Mutating a minibinder against protein ApaG

Target, protein ApaG: MNTLITHDIRVSVTPTYRPDHSNPEQGRYVFSYEIIIENLGAEEVRLMRRHWLIQDATGFVREVEGEGVIGQQPVLLPGEKHQYASWCPLDTEIGRMNGTYLMRRETDLSEFKVGIPEFYLIAPYLLN

Starting binder: SEKRREIKERLKEALRRLREKLKERIREGKVEAAENMLDMIEVFYKRGFKNVLAFVEMFIDLLEELIEERGGNERLERILEKLREIRRKLKQ

Here is the predicted structure of the unmutated complex.
Amino acid sequence: MNTLITHDIRVSVTPTYRPDHSNPEQGRYVFSYEIIIENLGAEEVRLMRRHWLIQDATGFVREVEGEGVIGQQPVLLPGEKHQYASWCPLDTEIGRMNGTYLMRRETDLSEFKVGIPEFYLIAPYLLN
Amino acid sequence: SEKRREIKERLKEALRRLREKLKERIREGKVEAAENMLDMIEVFYKRGFKNVLAFVEMFIDLLEELIEERGGNERLERILEKLREIRRKLKQ
Repeated sequence: MNTLITHDIRVSVTPTYRPDHSNPEQGRYVFSYEIIIENLGAEEVRLMRRHWLIQDATGFVREVEGEGVIGQQPVLLPGEKHQYASWCPLDTEIGRMNGTYLMRRETDLSEFKVGIPEFYLIAPYLLN
Repeated sequence: SEKRREIKERLKEALRRLREKLKERIREGKVEAAENMLDMIEVFYKRGFKNVLAFVEMFIDLLEELIEERGGNERLERILEKLREIRRKLKQ
């Protein structure tokens, strides 16, 4: 689990290899990742957009950007958490992800970026 | 056991596939693929992953082959030197 705090927003990420959705013979390696976003600040914030960089073992980079997460723009009161999970298919048995969230303070509508900690996607048989 | 043998076979097959993909990228002139793999290996080394030596050996072998085929490249030679240093530390 990797954690990063930016502007009093804590982002924690836990990746998991999914052999049940992977097909190594076809070069498909599927990972899931669970994210916990916690508002440690004093102001209500909303998650507006996500921006991901996804890199496989050959150096190929894929970029994903869009509104919200899993079809939502969650609002976090002070002390509140939001948790979600998503999927990342790779063409190699290893890769890495990093990115940012665009957040908005609901009190004055100012926007700010929050870092998503870099994490590795690794098929477990490579690690032993 | 059969499960342990299956895991070792998966590792060998994965390294073979990875070696071929890296070879293709570097032959295309995309040296950043090699820099990316070194970055990953350095993280694996710092985290104490057991199989990091296998990655290091595979990548050293690949870079030696490519340097002999195509002549020197300052970036690839620096990567090879760093990999050899990591290998030495792993074998101590």

All structures and changes in binding described here were computed, not measured.

The first design carried R10M/R17I. In the starting binder, R10 lay against target Y125, while R17 formed a hydrogen bond with target Y29 and a salt bridge with target E93. The predicted effect on binding was strongly negative. No reliable complex emerged, and the starting binder remained the running best. Isoleucine can make neither polar interaction of R17, a plausible cause, although R10M may have contributed.

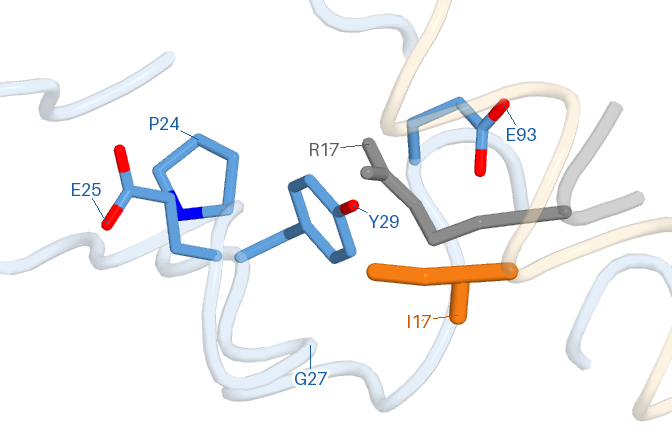
R17I near target Y29 and E93, with the old side chain in gray, the new one in orange and target residues in blue. Dashes in these pictures mark polar contacts in a single prediction; the text goes by what most predictions agree on, which may be fewer bonds.

The second design introduced D39E/M40F/I79T. In binder helix 2, D39 paired with target R96, and M40 rested on target A57, G95, R96 and Y120; binder I79 had no stable contact with ApaG. In the model, these mutations seemed to help binding. E39 kept the salt bridge, F40 retained methionine's partners and added target D56 and I94, and T79 stayed out of the interface. The aromatic ring probably filled this site more completely, though its effect was not isolated. All three mutations were carried forward in the new running best.

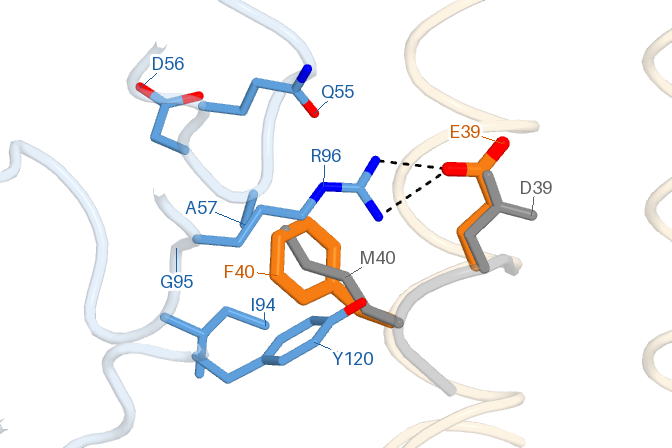
M40F and D39E with target D56, A57, I94, G95, R96 and Y120.

Next came A14K/R17K/F40W. Binder A14 had touched target E93, R17 had bonded to target Y29 and E93, and F40 had occupied the site just described. Compared with the running best, this binder showed a large loss of predicted affinity. W40 kept the phenylalanine contacts and added target Q55, but K14 lay against target Y125, and K17 only grazed target P24 and E25. Losing the hold on E93 was a likely cost, and tryptophan may also have been too bulky.

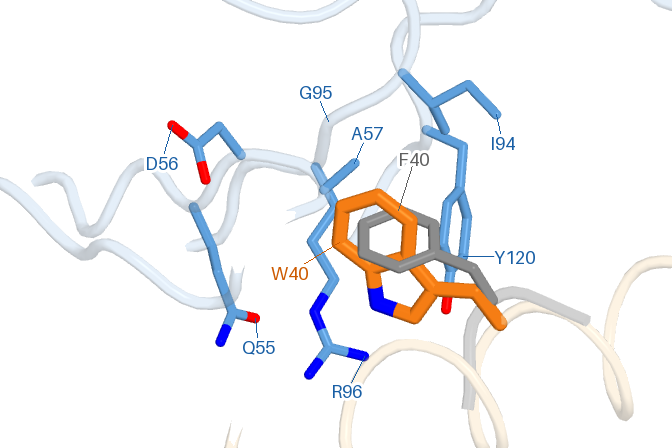
F40W among target Q55, D56, A57, I94, R96 and Y120.

In R10P/L18F/F49I, the original R10 had touched target Y125, L18 had brushed target A57 and T92, and F49 had covered target I122 and L127. The computed outlook for binding was negative. P10 still met Y125 and F18 reached target T92 and I94, but I49 kept only L127. Binder L11 and A14 also lost their contacts. Proline may have distorted helix 1, and the smaller side chain at position 49 probably covered less hydrophobic surface.

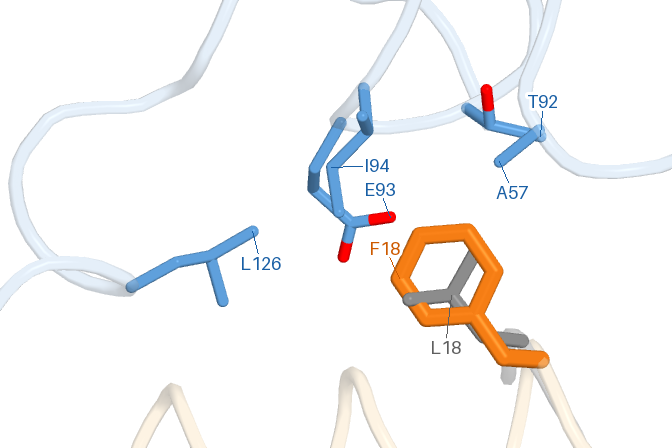
L18F beside target A57, T92 and I94.

The fifth design made N36I/E39D. Binder N36 had formed hydrogen bonds with target R96 and the backbone of target D56 and A57, while E39 had paired with R96. The mutations appeared to hurt predicted binding. D39 preserved the salt bridge, whereas I36 merely leaned on target Q55 and G59. A hydrocarbon side chain cannot hydrogen-bond to a backbone, which suggested a reason, though shortening the acid at position 39 may also have mattered.

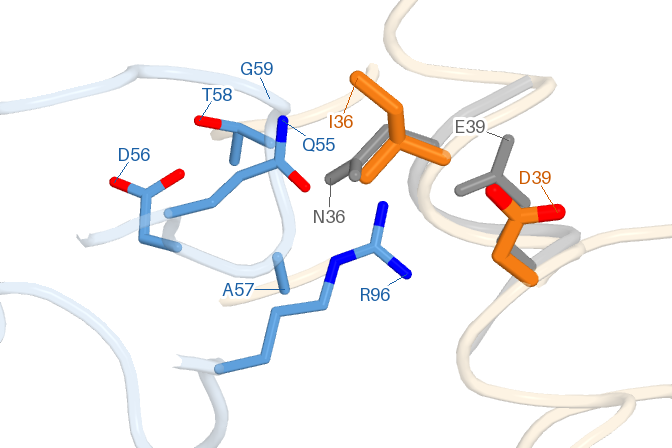
N36I and E39D with target Q55, D56, A57, G59 and R96.

R17K/R25K exchanged two arginines for lysines. Binder R17 had engaged target Y29 and E93, and R25 had lain along target T58 and bonded to its backbone. Relative to the running best, modelled affinity fell. K17 bonded to the backbone of target P24 instead, and K25 touched T58 without the hydrogen bond. Positive charge alone was apparently insufficient: arginine reaches farther than lysine, and its flat guanidinium group can bridge neighboring acceptors.

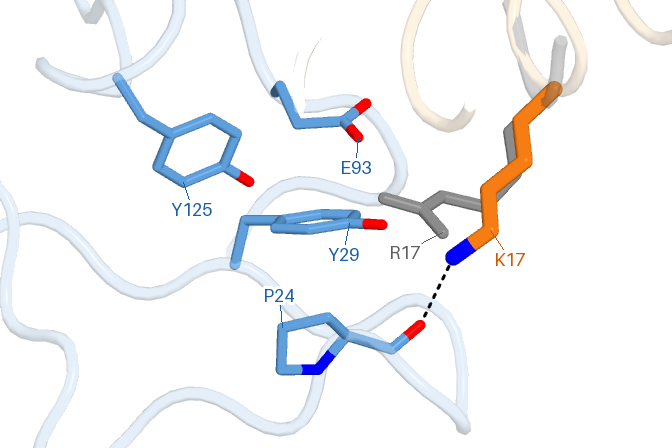
R17K with target P24, Y29 and E93.

The seventh design, E39Y/N51M, changed the binder's partner for target R96 and a loop asparagine that touched target L126 and bonded to its backbone. The binding forecast was strongly unfavorable. Y39 lay against R96 and formed hydrogen bonds with target E118 and Y120, while M51 touched target N128. Elsewhere, binder L11, K21 and R25 lost interactions. The new contacts probably could not repay the loss of a salt bridge and a backbone hydrogen bond.

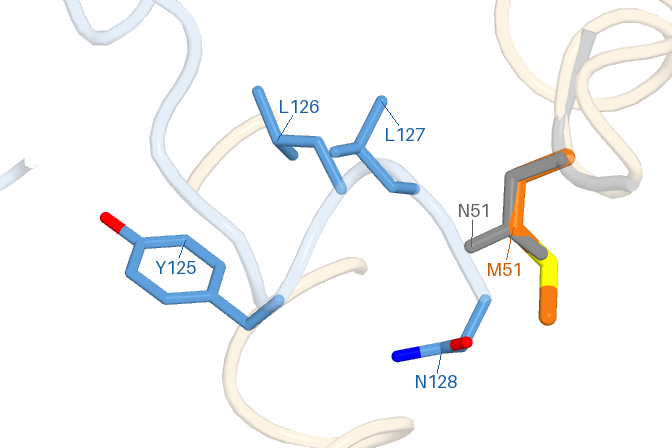
N51M beside target Y125, L126, L127 and N128.

A14N/N36Y replaced the binder alanine against target E93 and the asparagine bonded to target D56, A57 and R96. In the prediction, the pair seemed to harm binding severely. Y36 touched target Q55 and G59 without those bonds. N14 gained a hydrogen bond to target Y125, but binder R17 left Y29 and E93 for target E25. A larger residue at position 14 may thus have displaced a useful neighbor, compounding the loss at position 36.

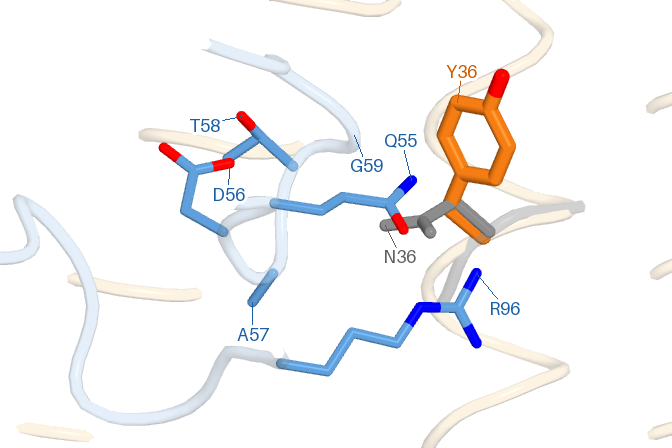
N36Y with target Q55, D56, A57, G59 and R96.

The ninth design carried A33F/N36I. Binder A33 had only skimmed target A57 and T58, next to the backbone groups held by N36. Against the running best, this binder lost predicted affinity. F33 settled on target T58 and G59, I36 again met Q55 and G59, and binder R25 lost its bond to the T58 backbone. Added nonpolar contact seemed a poor substitute for hydrogen bonds along this target loop.

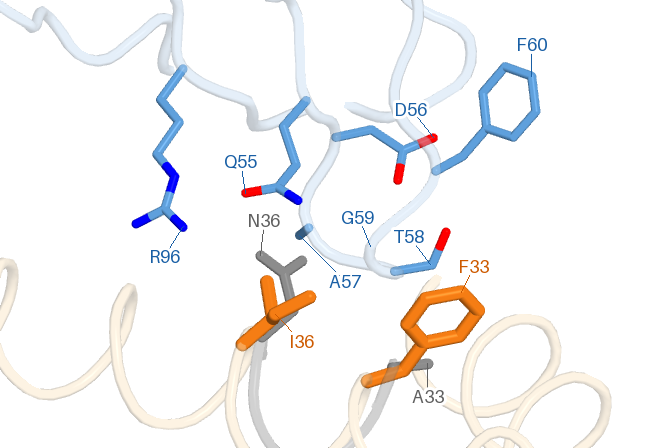
N36I and A33F along target Q55, D56, A57, T58 and G59.

F40K/R47M/N51V followed. Binder F40 had sat among target A57, I94, R96 and Y120, R47 had scarcely reached Y120, and N51 had bonded to the backbone of target L126. The predicted outlook was very poor. The binder could not be placed with confidence, so its new contacts were unknown. Burying lysine near the positive R96 would probably be costly, and valine lacks the amide that N51 used.

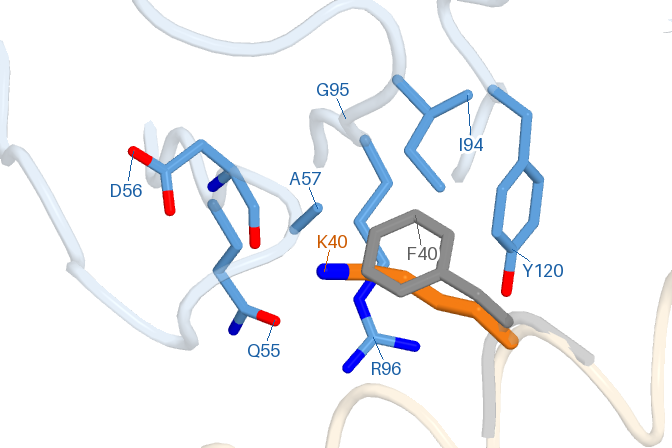
F40K laid onto the earlier design's pose, with target A57, I94, R96 and Y120.

The eleventh design, R17Y/L18N, altered the binder arginine held by target Y29 and E93 and the leucine lightly touching target A57 and T92. These mutations were predicted to hurt binding greatly. No dependable bound structure was obtained. Tyrosine could not have replaced the salt bridge, and asparagine may have weakened hydrophobic packing around position 18.

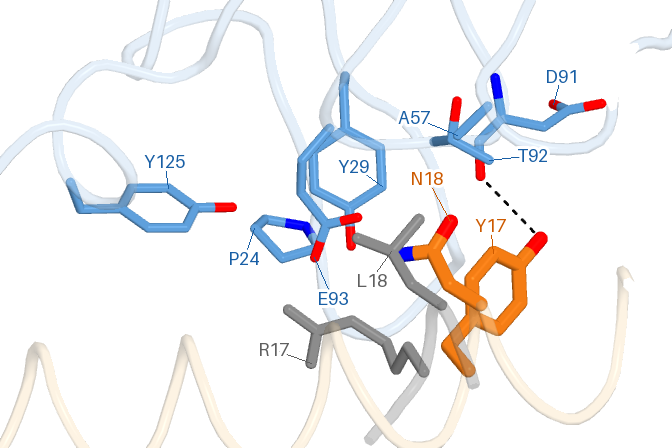
R17Y and L18N near target Y29, A57, T92 and E93.

R17W/N51E changed the same arginine together with the binder asparagine bonded to target L126. Computed affinity dropped far below that of the running best. Again the model offered no trustworthy arrangement of the two proteins. Removing polar anchors from both helix 1 and the loop was a reasonable explanation, but their shares could not be separated.

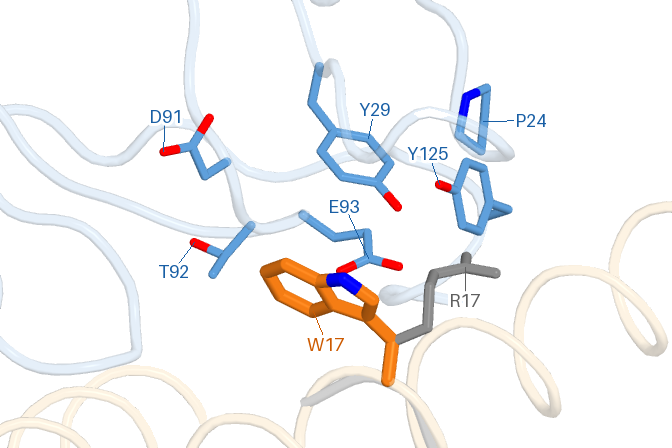
R17W laid onto the earlier design's pose, with target P24, Y29 and E93.

The thirteenth design made I7R/K50P. Binder I7 had rested on target Y125, while K50 had touched target N128 and shared a backbone-to-backbone hydrogen bond with target L127. The expected effect on binding was roughly neutral, and the mutations were not kept. R7 now touched N128, and P50 lay against L127 without the hydrogen bond. Either both positions were tolerant, or a gain at one offset a loss at the other.

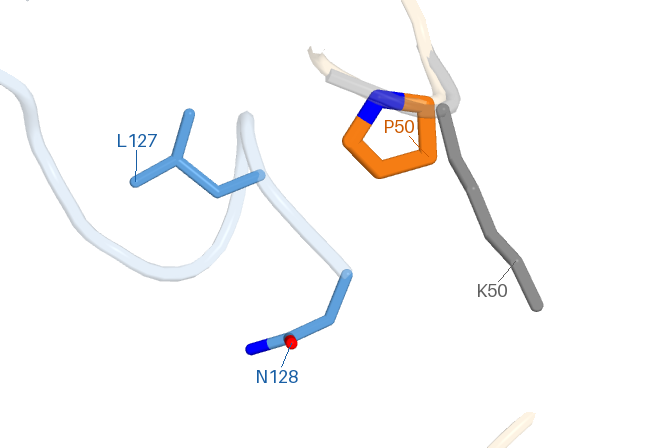
K50P beside target L127 and N128.

I7N/R10K replaced two residues of binder helix 1 that both lay against target Y125. In the model, the pair seemed to improve binding. N7 and K10 still touched Y125, so the contacts did not explain the difference. Both mutations joined the running best.

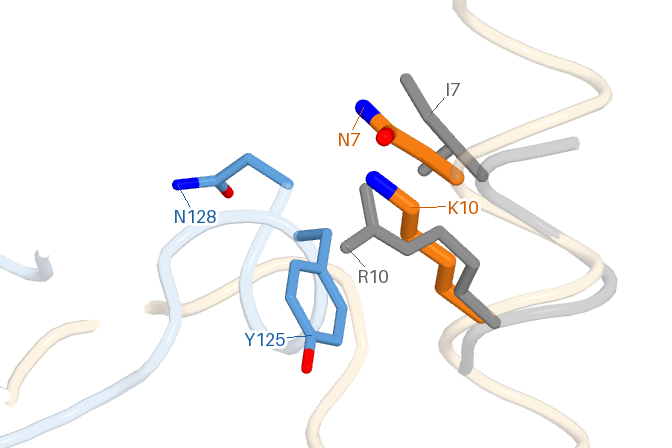
I7N and R10K with target Y125 and N128.

On that background came L18N/N36H/F55L. Binder L18 had contacted target T92, N36 had bonded to target D56, A57 and R96, and F55 had rested on target L126. Compared with the running best, the design showed a steep fall in predicted affinity. It yielded no credible complex to inspect. Histidine may not have matched the bonding geometry of asparagine, and the other two mutations probably reduced hydrophobic packing.

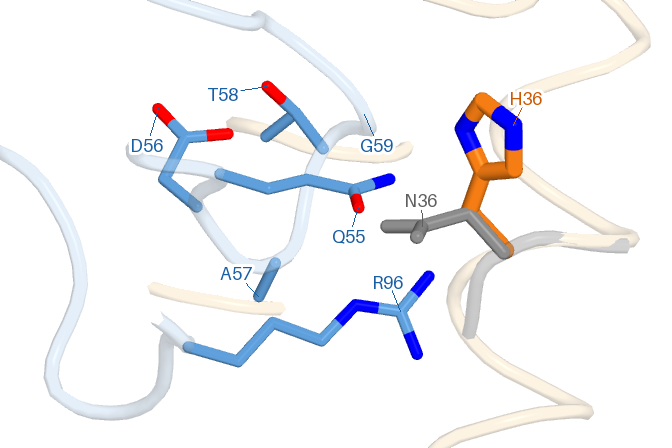
N36H near target D56, A57, G59 and R96.

The sixteenth design carried L22F/M58F. Binder L22 had made only glancing contact with target A57 and T58, and binder M58, in helix 3, had no persistent target contact. The modelled outlook for binding was unfavorable. F22 pressed against A57 and T58, while F58 remained off the interface. Neighboring contacts shifted: binder K21 moved from target T58 to T92, and binder M37 lost target I94. The larger rings may have disturbed the packing of the binder's helices.

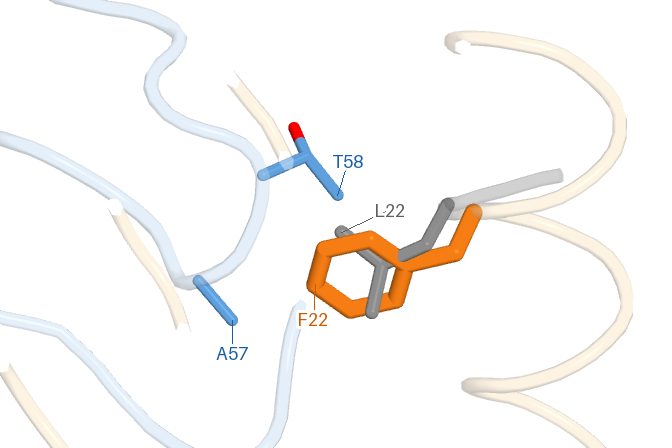
L22F beside target A57 and T58.

The best design overall was therefore the fourteenth, which carried I7N/R10K/D39E/M40F/I79T and was predicted to bind far better than the starting binder.

Final sequence: SEKRRENKEKLKEALRRLREKLKERIREGKVEAAENMLEFIEVFYKRGFKNVLAFVEMFIDLLEELIEERGGNERLERTLEKLREIRRKLKQ

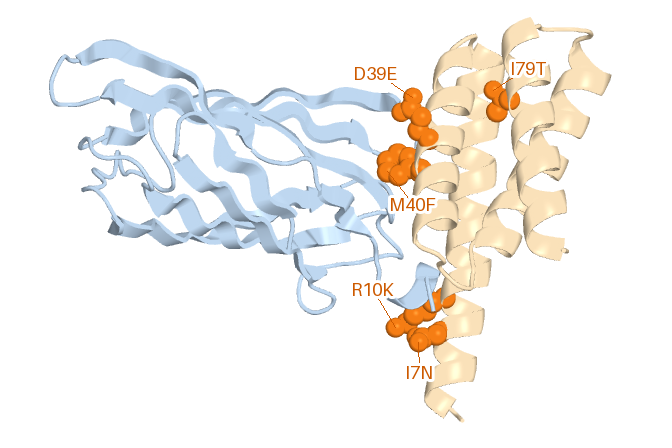
The whole final complex, with the target in pale blue, the binder in pale orange and side chains that differ from the start as orange spheres.

The predictions favored a hydrophobic center surrounded by well-placed polar groups, although mutations always came in combinations and the preference at any one position remained an inference. At the center, the favored binder had phenylalanine at position 40 against target D56, I94, G95, R96 and Y120, supported by binder M37, V43 and F44. Binder L11, F49 and F55 supplied nonpolar cover for target L126 and L127, and L18 met target T92.

Around this center, the predictions favored arginine at binder position 17 for target Y29 and E93, with a small alanine nearby at 14, and arginine at 25 for target T58. They also favored asparagine at 36 for the backbone of target D56 and A57, an acid at 39 for target R96, and asparagine at 51 for the backbone of target L126. Binder positions 7 and 10, and perhaps 50, left more room for variation.

Every design that replaced R17, N36 or N51 lost predicted affinity, even when the charge was conserved or new contacts appeared. The predictions also disfavored designs with lysine or tryptophan at 40, proline within helix 1, or extra aromatic bulk at 18, 22 or 33. On this target, they favored fuller packing only where the surrounding hydrogen bonds and salt bridges were largely preserved.